# Substitution by substitution: a minibinder for an HTH TetR-type protein

The target is an HTH TetR-type domain-containing protein from Actinomycetes.

Target sequence: MTAEPGARNRTDRRRERTRNALLDAARKFLSEGRSAVSIQEITDAADVGFGSFYNHFTSKQQLLDEAVRSALQVYSELRDGIVELYDDPAEVFTVSFRMTGRLQRQIPEMVRVVLNSGMSIMLREQGLAPRARHDIIAAQQAGRFEPMDPDVAVMAAGGALLGLLQLLDARPDADAAALTDEMTYHVLRMFGMTKRSAQKLTSADLPPLPQV

Starting binder sequence: MRRRRYTRRERRELRARLSRRGRELFNIFRRRTGGDDNRALRLVRAVDYVLAEAARERRARRR

Structure prediction before any mutation:
């Protein structure tokens, strides 16, 4: 017995759209700081039936965790593309940090999801922290960064990034590029780069991103 | 860590499906990678992912 390919494909596409609608609704509530919303409120916002929820998620907490993970995935996808342009791990780290700060202006809602989750995101095994850890260790091994406990370095970089993103969210009229590059410079200095080297990396041209 | 390189068939298929903006970005990135189609396609895909999320946010705000 085999189902018709077209029928299975249409069912799969509808299931995916429903799942994405639930995730979109969850991300919107999380960006507003409203994690206490009910499943009914989420399904109403997603324009899907209450019963559909349990076809996709086992609990509200699973949905909220997936929503946070999806927000972190935007950064992860960008960094994974950036590594293709650069061989120097200090430059990969620098460009990743500089572009992530600029992203706040393009996807402020997704950034608020991350901000409302707090520093605990740096403890997740999937997302930002493993990539940053890899890049920092590679830069240390290449002699670009001074030796430092990788866990301490990751938390320091993560704290600086989250602080920058919170500042940008609070100041929508500020020059995001300038504030981002200034923070990036100080992070590189904390990791032992000379003033000249840090200045060179933070003033270099970036890959183009769509402007808002 | 770097991802494995695309096969010739994969690169051909990915390039064929690029939008006008995607083709413009591909050409820019190709020049910056010294003509390396694989590196350029990886970055175009990453930028496309960001653009899709930005567009999704804009649609959600209108509701």
């Amino acid at each position: 017995m085999t189902a018709e390919p077209g029928a299975r494909n249409r069912t799969d596409r509808r299931r995916e759209r429903t799942r994405n609608a639930l995730l979109d609704a969850a991300r919107k509530f999380l960006s507003e700081g409203r994690s206490a919303v009910s499943i009914q409120e989420i399904t109403d916002a997603a324009d899907v039936g209450f019963g559909s929820f349990y076809n996709h998620f086992t609990s509200k907490q699973q949905l909220l965790d997936e929503a946070v993970r999806s927000a972190l995935q935007v950064y992860s996808e960008l960094r994974d593309g950036i590594v293709e342009l650069y061989d120097d791990p200090a430059e990969v780290f620098t460009v990743s940090f500089r572009m992530t700060g600029r992203l706040q202006r393009q996807i402020p809602e997704m950034v608020r999801v991350v901000l409302n989750s707090g520093m605990s995101i740096m403890l997740r095994e999937q997302g930002l922290a493993p990539r940053a850890r890899h890049d920092i260790i590679a830069a240390q091994q290449a002699g670009r960064f001074e030796p430092m406990d990788p866990d301490v370095a990751v938390m320091a970089a993560g704290g600086a990034l989250l602080g920058l993103l919170q500042l940008l969210d609070a100041r929508p009229d500020a020059d995001a590029a300038a504030l981002t590059d200034e923070m990036t410079y100080h992070v590189l200095r904390m990791f032992g780069m000379t003033k000249r080297s840090a200045q060179k990396l933070t003033s270099a041209d970036l890959p183009p991103l769509p402007q808002v | 860590m770097r991802r494995r390189r695309y096969t010739r068939r994969e690169r051909r298929e990915l390039r064929a499906r690029l939008s006008r903006r995607g083709r413009e970005l591909f050409n820019i990135f190709r020049r910056r990678t010294g003509g390396d189609d694989n590196r350029a396609l990886r970055l175009v895909r990453a930028v496309d992912y960001v653009l899709a999320e930005a567009a999704r946010e804009r649609r959600a705000r209108r509701r």

All structures and binding changes described here are computational predictions, not experimental observations.

## 1. Val50→Phe

Val50, in the binder's third helix, rests against target Leu103. With phenylalanine, computed binding is about level, and the parent sequence stays. The ring reaches further, adding target Val74, Leu78, Gln106, Ile107 and Pro210, but contacts lost by binder Phe29 and Arg42 may offset that gain.

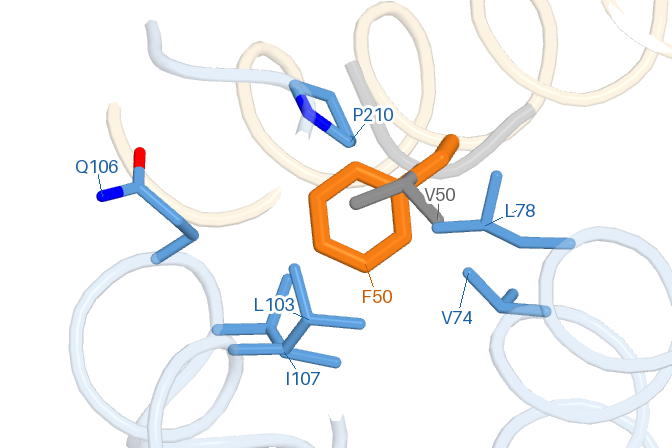
Val50→Phe, with the old side chain gray, the new one orange, and target Val74, Leu78, Leu103, Gln106, Ile107 and Pro210 blue. These views use one predicted model apiece and draw its polar contacts as dashes; the text goes by what most predictions agree on, which may be fewer bonds.

## 2. Thr33→Asp

Thr33, in the binder's second helix, grazes target Glu84 and Leu85. The predicted effect of aspartate is negative. The variant cannot be placed reliably on the target, perhaps because a carboxylate suits neither an acidic nor a hydrophobic neighbor.

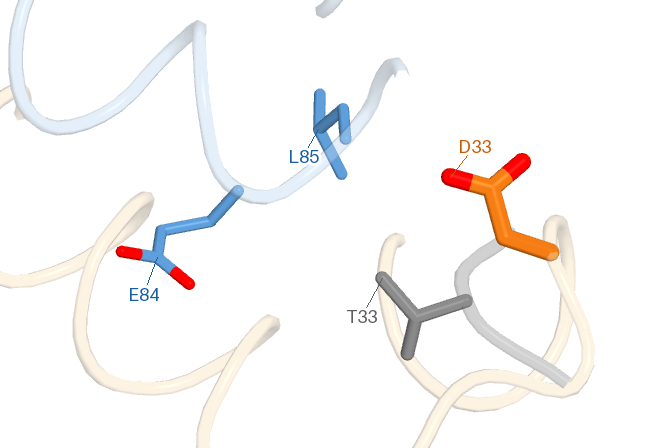
Thr33→Asp, overlaid on the parent's pose, beside target Glu84 and Leu85.

## 3. Ala46→Val

Binder Ala46, in helix 3, makes only faint contact with target Glu77, Leu78 and Gly81. Valine comes out behind in the prediction, with no dependable bound structure. Its branched side chain may be too wide for the space between the helices.

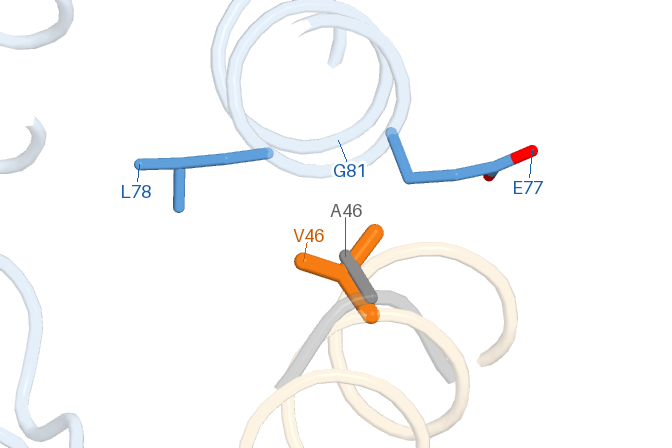
Ala46→Val opposite target Glu77, Leu78 and Gly81.

## 4. Ala46→Gly

The same alanine, facing target Glu77, Leu78 and Gly81, now loses its methyl group. Computed binding goes up, and this variant becomes the parent sequence. Glycine itself hardly meets the target, but binder Arg45 gains a salt bridge to target Glu77, and binder Met1 reaches target Arg131. Removing bulk probably lets the helix settle more favorably.

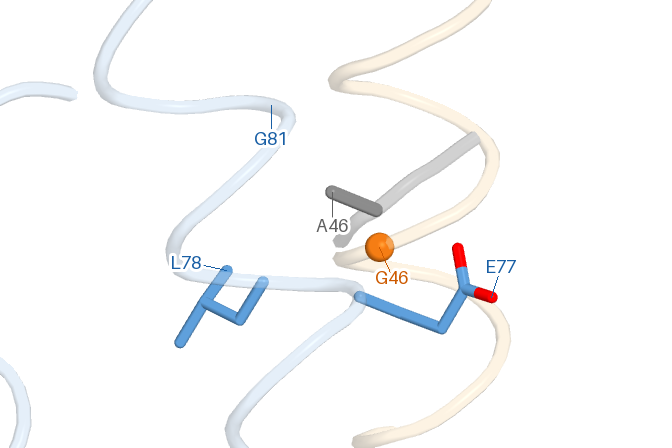
Ala46→Gly opposite target Glu77, Leu78 and Gly81.

## 5. Arg42→Leu

Arg42, in binder helix 3, lies against target Glu84. With leucine, computed binding goes down. That contact survives, while binder Arg3 trades its salt bridges with target Glu77 and Asp80 for one with Glu84. This acidic stretch plausibly prefers a positive charge at position 42.

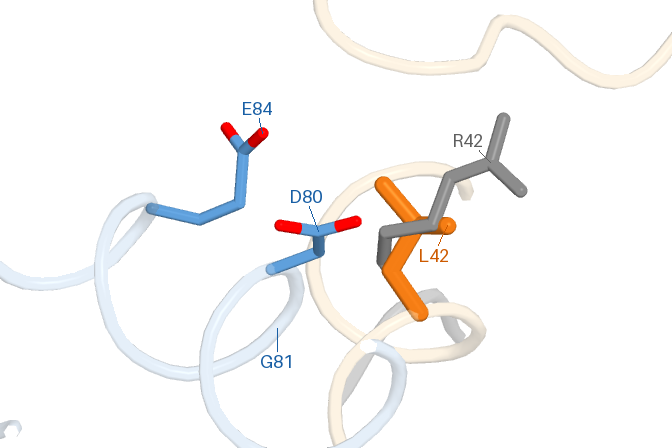
Arg42→Leu near target Asp80, Gly81 and Glu84.

## 6. Thr33→Phe and Arg42→Ala

Binder Thr33 skims target Glu84 and Leu85, and binder Arg42 leans on Glu84. Replacing both has a strongly negative predicted effect, and no trustworthy complex emerges. Crowding by the ring or loss of the charge could be responsible, but their shares cannot be separated.

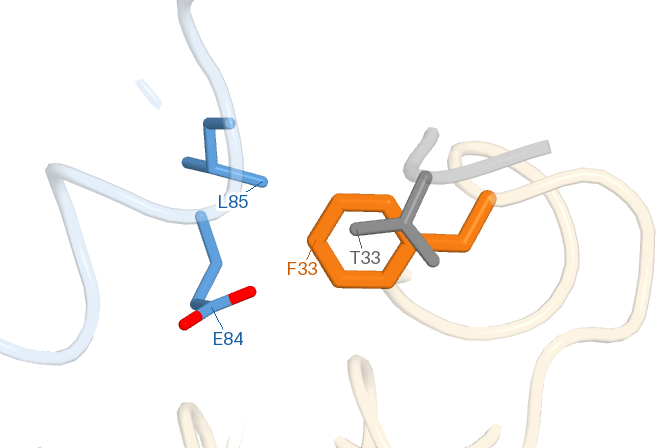
Thr33→Phe beside target Glu84 and Leu85.

## 7. Phe29→Tyr

Phe29, in binder helix 2, sits against Pro208 in the target's C-terminal loop. Tyrosine comes out ahead in the prediction and joins Gly46 in the parent sequence. The ring keeps its contact, and the new hydroxyl hydrogen-bonds to the Pro208 backbone. Adding a polar anchor without sacrificing packing likely explains the gain.

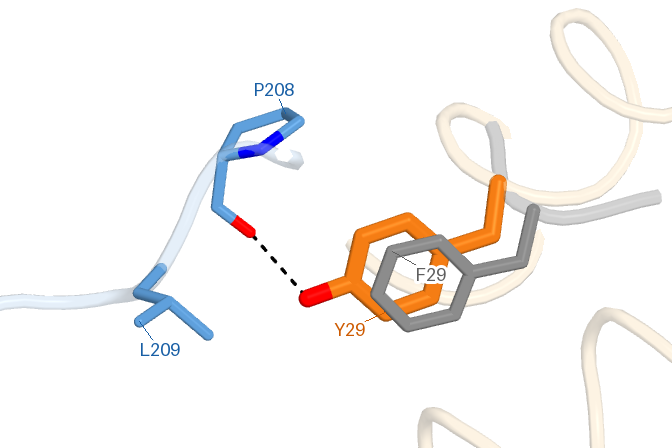
Phe29→Tyr with target Pro208 and Leu209.

## 8. Arg32→Val and Arg45→Lys

Arg32, in binder helix 2, hydrogen-bonds to the backbone of target Leu206 and touches Pro208. Arg45, in helix 3, pairs with target Glu77. Computed binding goes down sharply when both are replaced. The binder adopts a different pose, with Val32 against target Glu109 and Met110 and Lys45 lacking a lasting partner. Either arginine, or both, may help hold the parent's orientation.

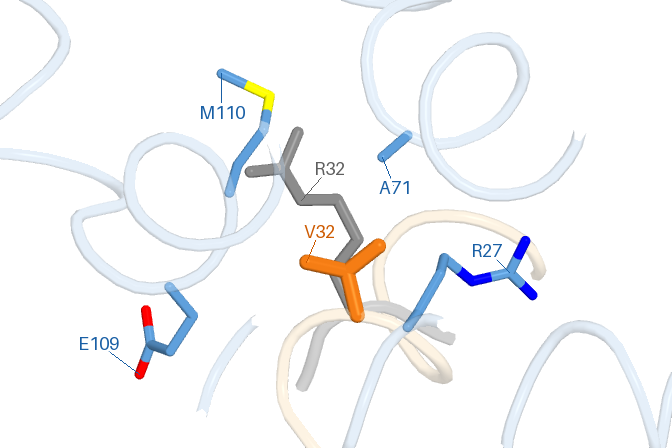
Arg32→Val, with the parent overlaid on the new pose, near target Arg27, Ala71, Glu109 and Met110.

## 9. Val50→Phe

Binder Val50 still touches target Leu103, but the parent sequence now carries Gly46 and Tyr29. Here phenylalanine comes out far behind in the prediction. The ring covers the same patch as in variant 1, plus target Val212, while binder Arg2, Leu25 and Arg45 lose packing contacts. The binder may struggle to seat the ring in this background, although the contacts do not explain so large a drop.

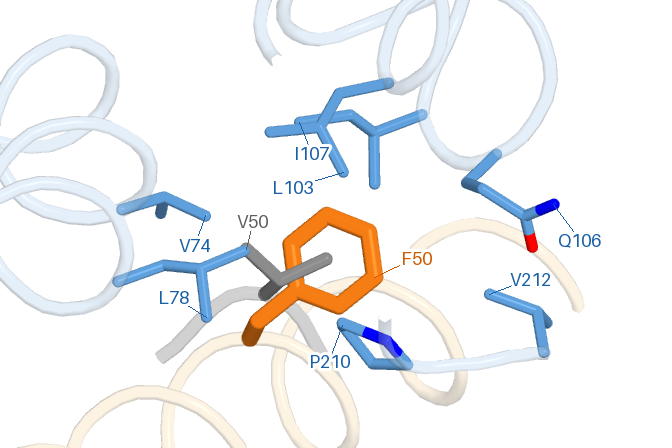
Val50→Phe among target Val74, Leu78, Leu103, Gln106, Ile107, Pro210 and Val212.

## 10. Leu43→Ala and Val50→Phe

In binder helix 3, Leu43 contacts target Gly81, Leu85 and Pro207, while Val50, two turns along, contacts Leu103. The predicted effect of the pair is strongly positive, and both substitutions enter the parent sequence.

Phe50 nestles among target Val74, Leu78, Leu103, Ile107, Pro210 and Val212. Ala43 retains only Leu85, while binder Tyr29 gains target Leu85 and Pro207, and binder Leu25 gains Pro208. Only Leu43→Ala separates this variant from variant 9, so it makes the difference when Phe50 is present. The smaller residue probably frees room for the binder to seat both aromatic rings. Its effect without Phe50 is untested.

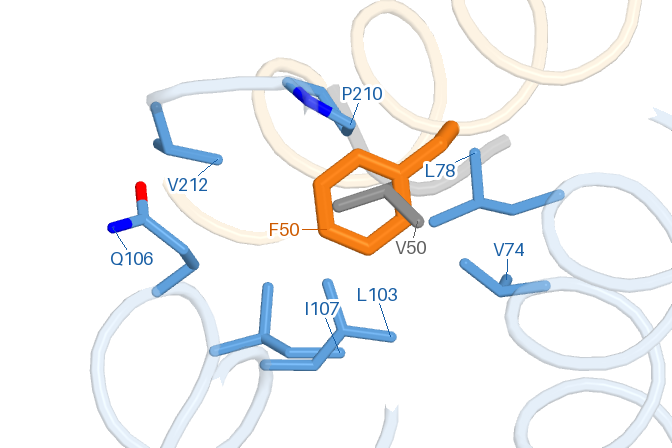
Val50→Phe in the double variant, among target Val74, Leu78, Leu103, Ile107, Pro210 and Val212.

## 11. Ala54→Leu

Ala54, further along binder helix 3, touches target Val212. Leucine sends computed binding down. It adds contact with target Ile107, but binder Phe50 and Leu51 lose Val212, and binder Tyr49 loses target Gln73. The extra bulk seems to displace well-placed neighbors.

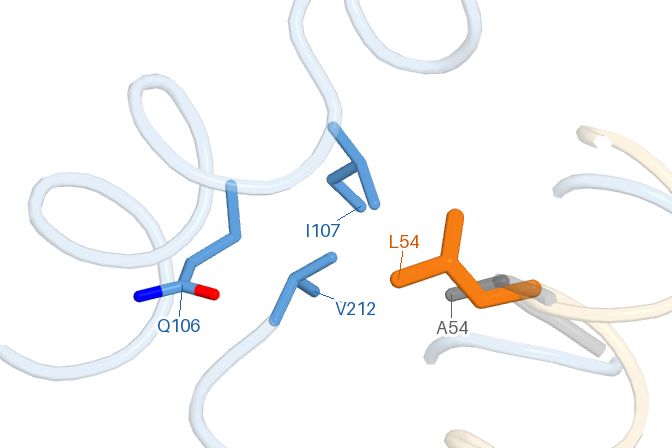
Ala54→Leu with target Gln106, Ile107 and Val212.

## 12. Arg21→Gln

Arg21, in binder helix 2, just brushes target Pro208. The predicted effect of glutamine is roughly neutral, so arginine stays. Gln21 meets target Pro210 and hydrogen-bonds to the Gln211 backbone, and salt bridges form elsewhere, while binder Ala43 loses target Leu85. These contacts do not clearly explain the tie.

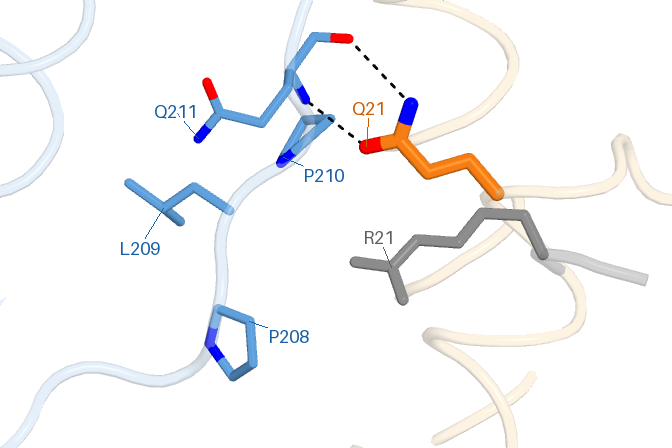
Arg21→Gln alongside target Pro208, Leu209, Pro210 and Gln211.

## 13. Arg39→His

Arg39, early in binder helix 3, lies on target Glu84, hydrogen-bonds to its backbone and forms a salt bridge with Asp87. Histidine comes out behind in the prediction. It still touches and hydrogen-bonds to Glu84, but the salt bridge disappears, the likely cost of a shorter, mostly uncharged side chain.

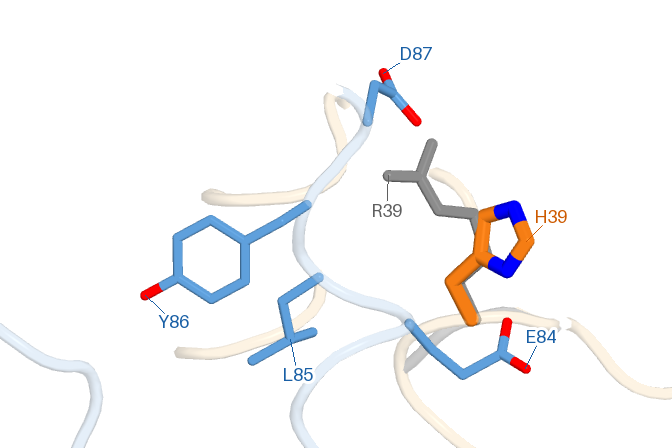
Arg39→His near target Glu84, Leu85, Tyr86 and Asp87.

## 14. Arg32→Phe

Binder Arg32 now touches target Pro207 and hydrogen-bonds to Tyr86 and the backbones of Asp205 and Leu206. For phenylalanine, the predicted effect is negative. The ring lies against target Leu85, Tyr86 and Pro207, but nonpolar contact apparently cannot replace the arginine's hydrogen bonds.

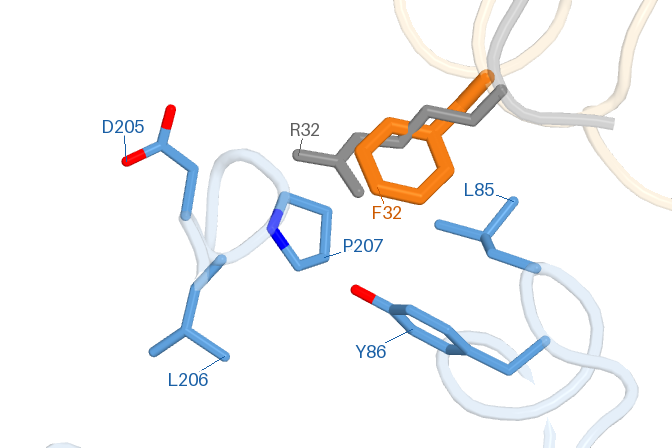
Arg32→Phe with target Leu85, Tyr86, Asp205, Leu206 and Pro207.

## 15. Gly46→Met

Binder Gly46 is in marginal contact with target Glu77 and Leu78. Computed binding goes down with methionine. The new side chain meets target Glu77 and Gly81, but binder Arg39, Tyr49 and Arg61 lose contacts along the same helix. As with alanine and valine, a side chain here may hinder close approach.

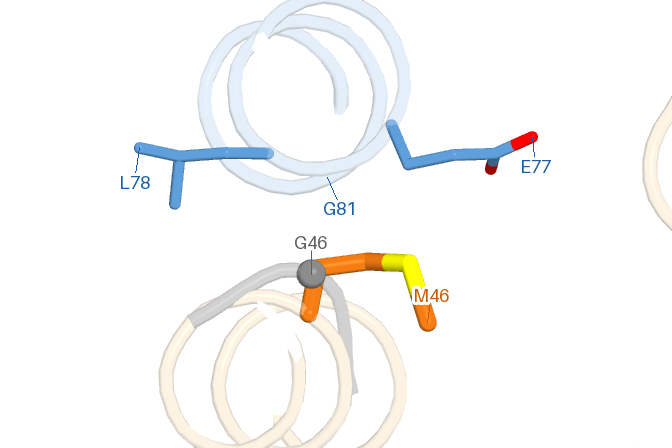
Gly46→Met opposite target Glu77, Leu78 and Gly81.

## The final design and what the predictions favor

The best design is variant 10, which carries Phe29→Tyr, Leu43→Ala, Ala46→Gly and Val50→Phe. It comes out far ahead of the starting binder in the prediction, with a confidently modelled interface.

Final binder sequence: MRRRRYTRRERRELRARLSRRGRELFNIYRRRTGGDDNRALRAVRGVDYFLAEAARERRARRR

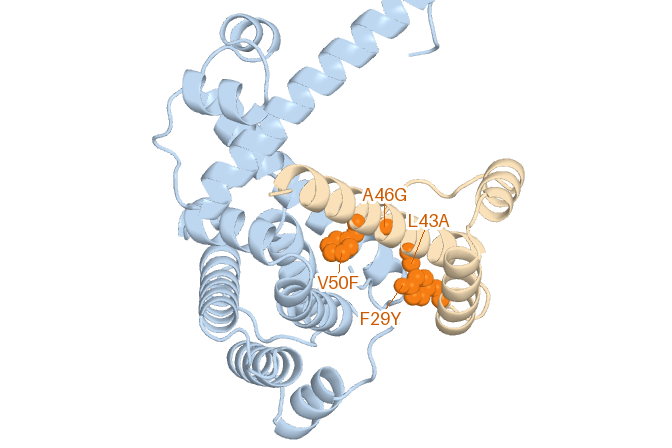
The final complex, with the target pale blue, the binder pale orange and the substituted side chains as orange spheres.

The predictions favor a hydrophobic center on binder helix 3, with Phe50 in the patch around target Val74, Leu78 and Leu103, supported by binder Val47 and Leu51. Among these variants, the ring pays off only alongside a small alanine at position 43. The same helix face does best with glycine at 46 and prefers alanine to leucine at 54.

Around that center, they favor hydrogen-bond donors, binder Tyr29 and Arg32, for the backbone of the target's C-terminal loop, and long, positive side chains, binder Arg39 and Arg42, near target Glu84 and Asp87. They argue against added bulk at 46 or 54, aspartate at 33, and exchanging these arginines for uncharged residues, even when the replacement still touches the target.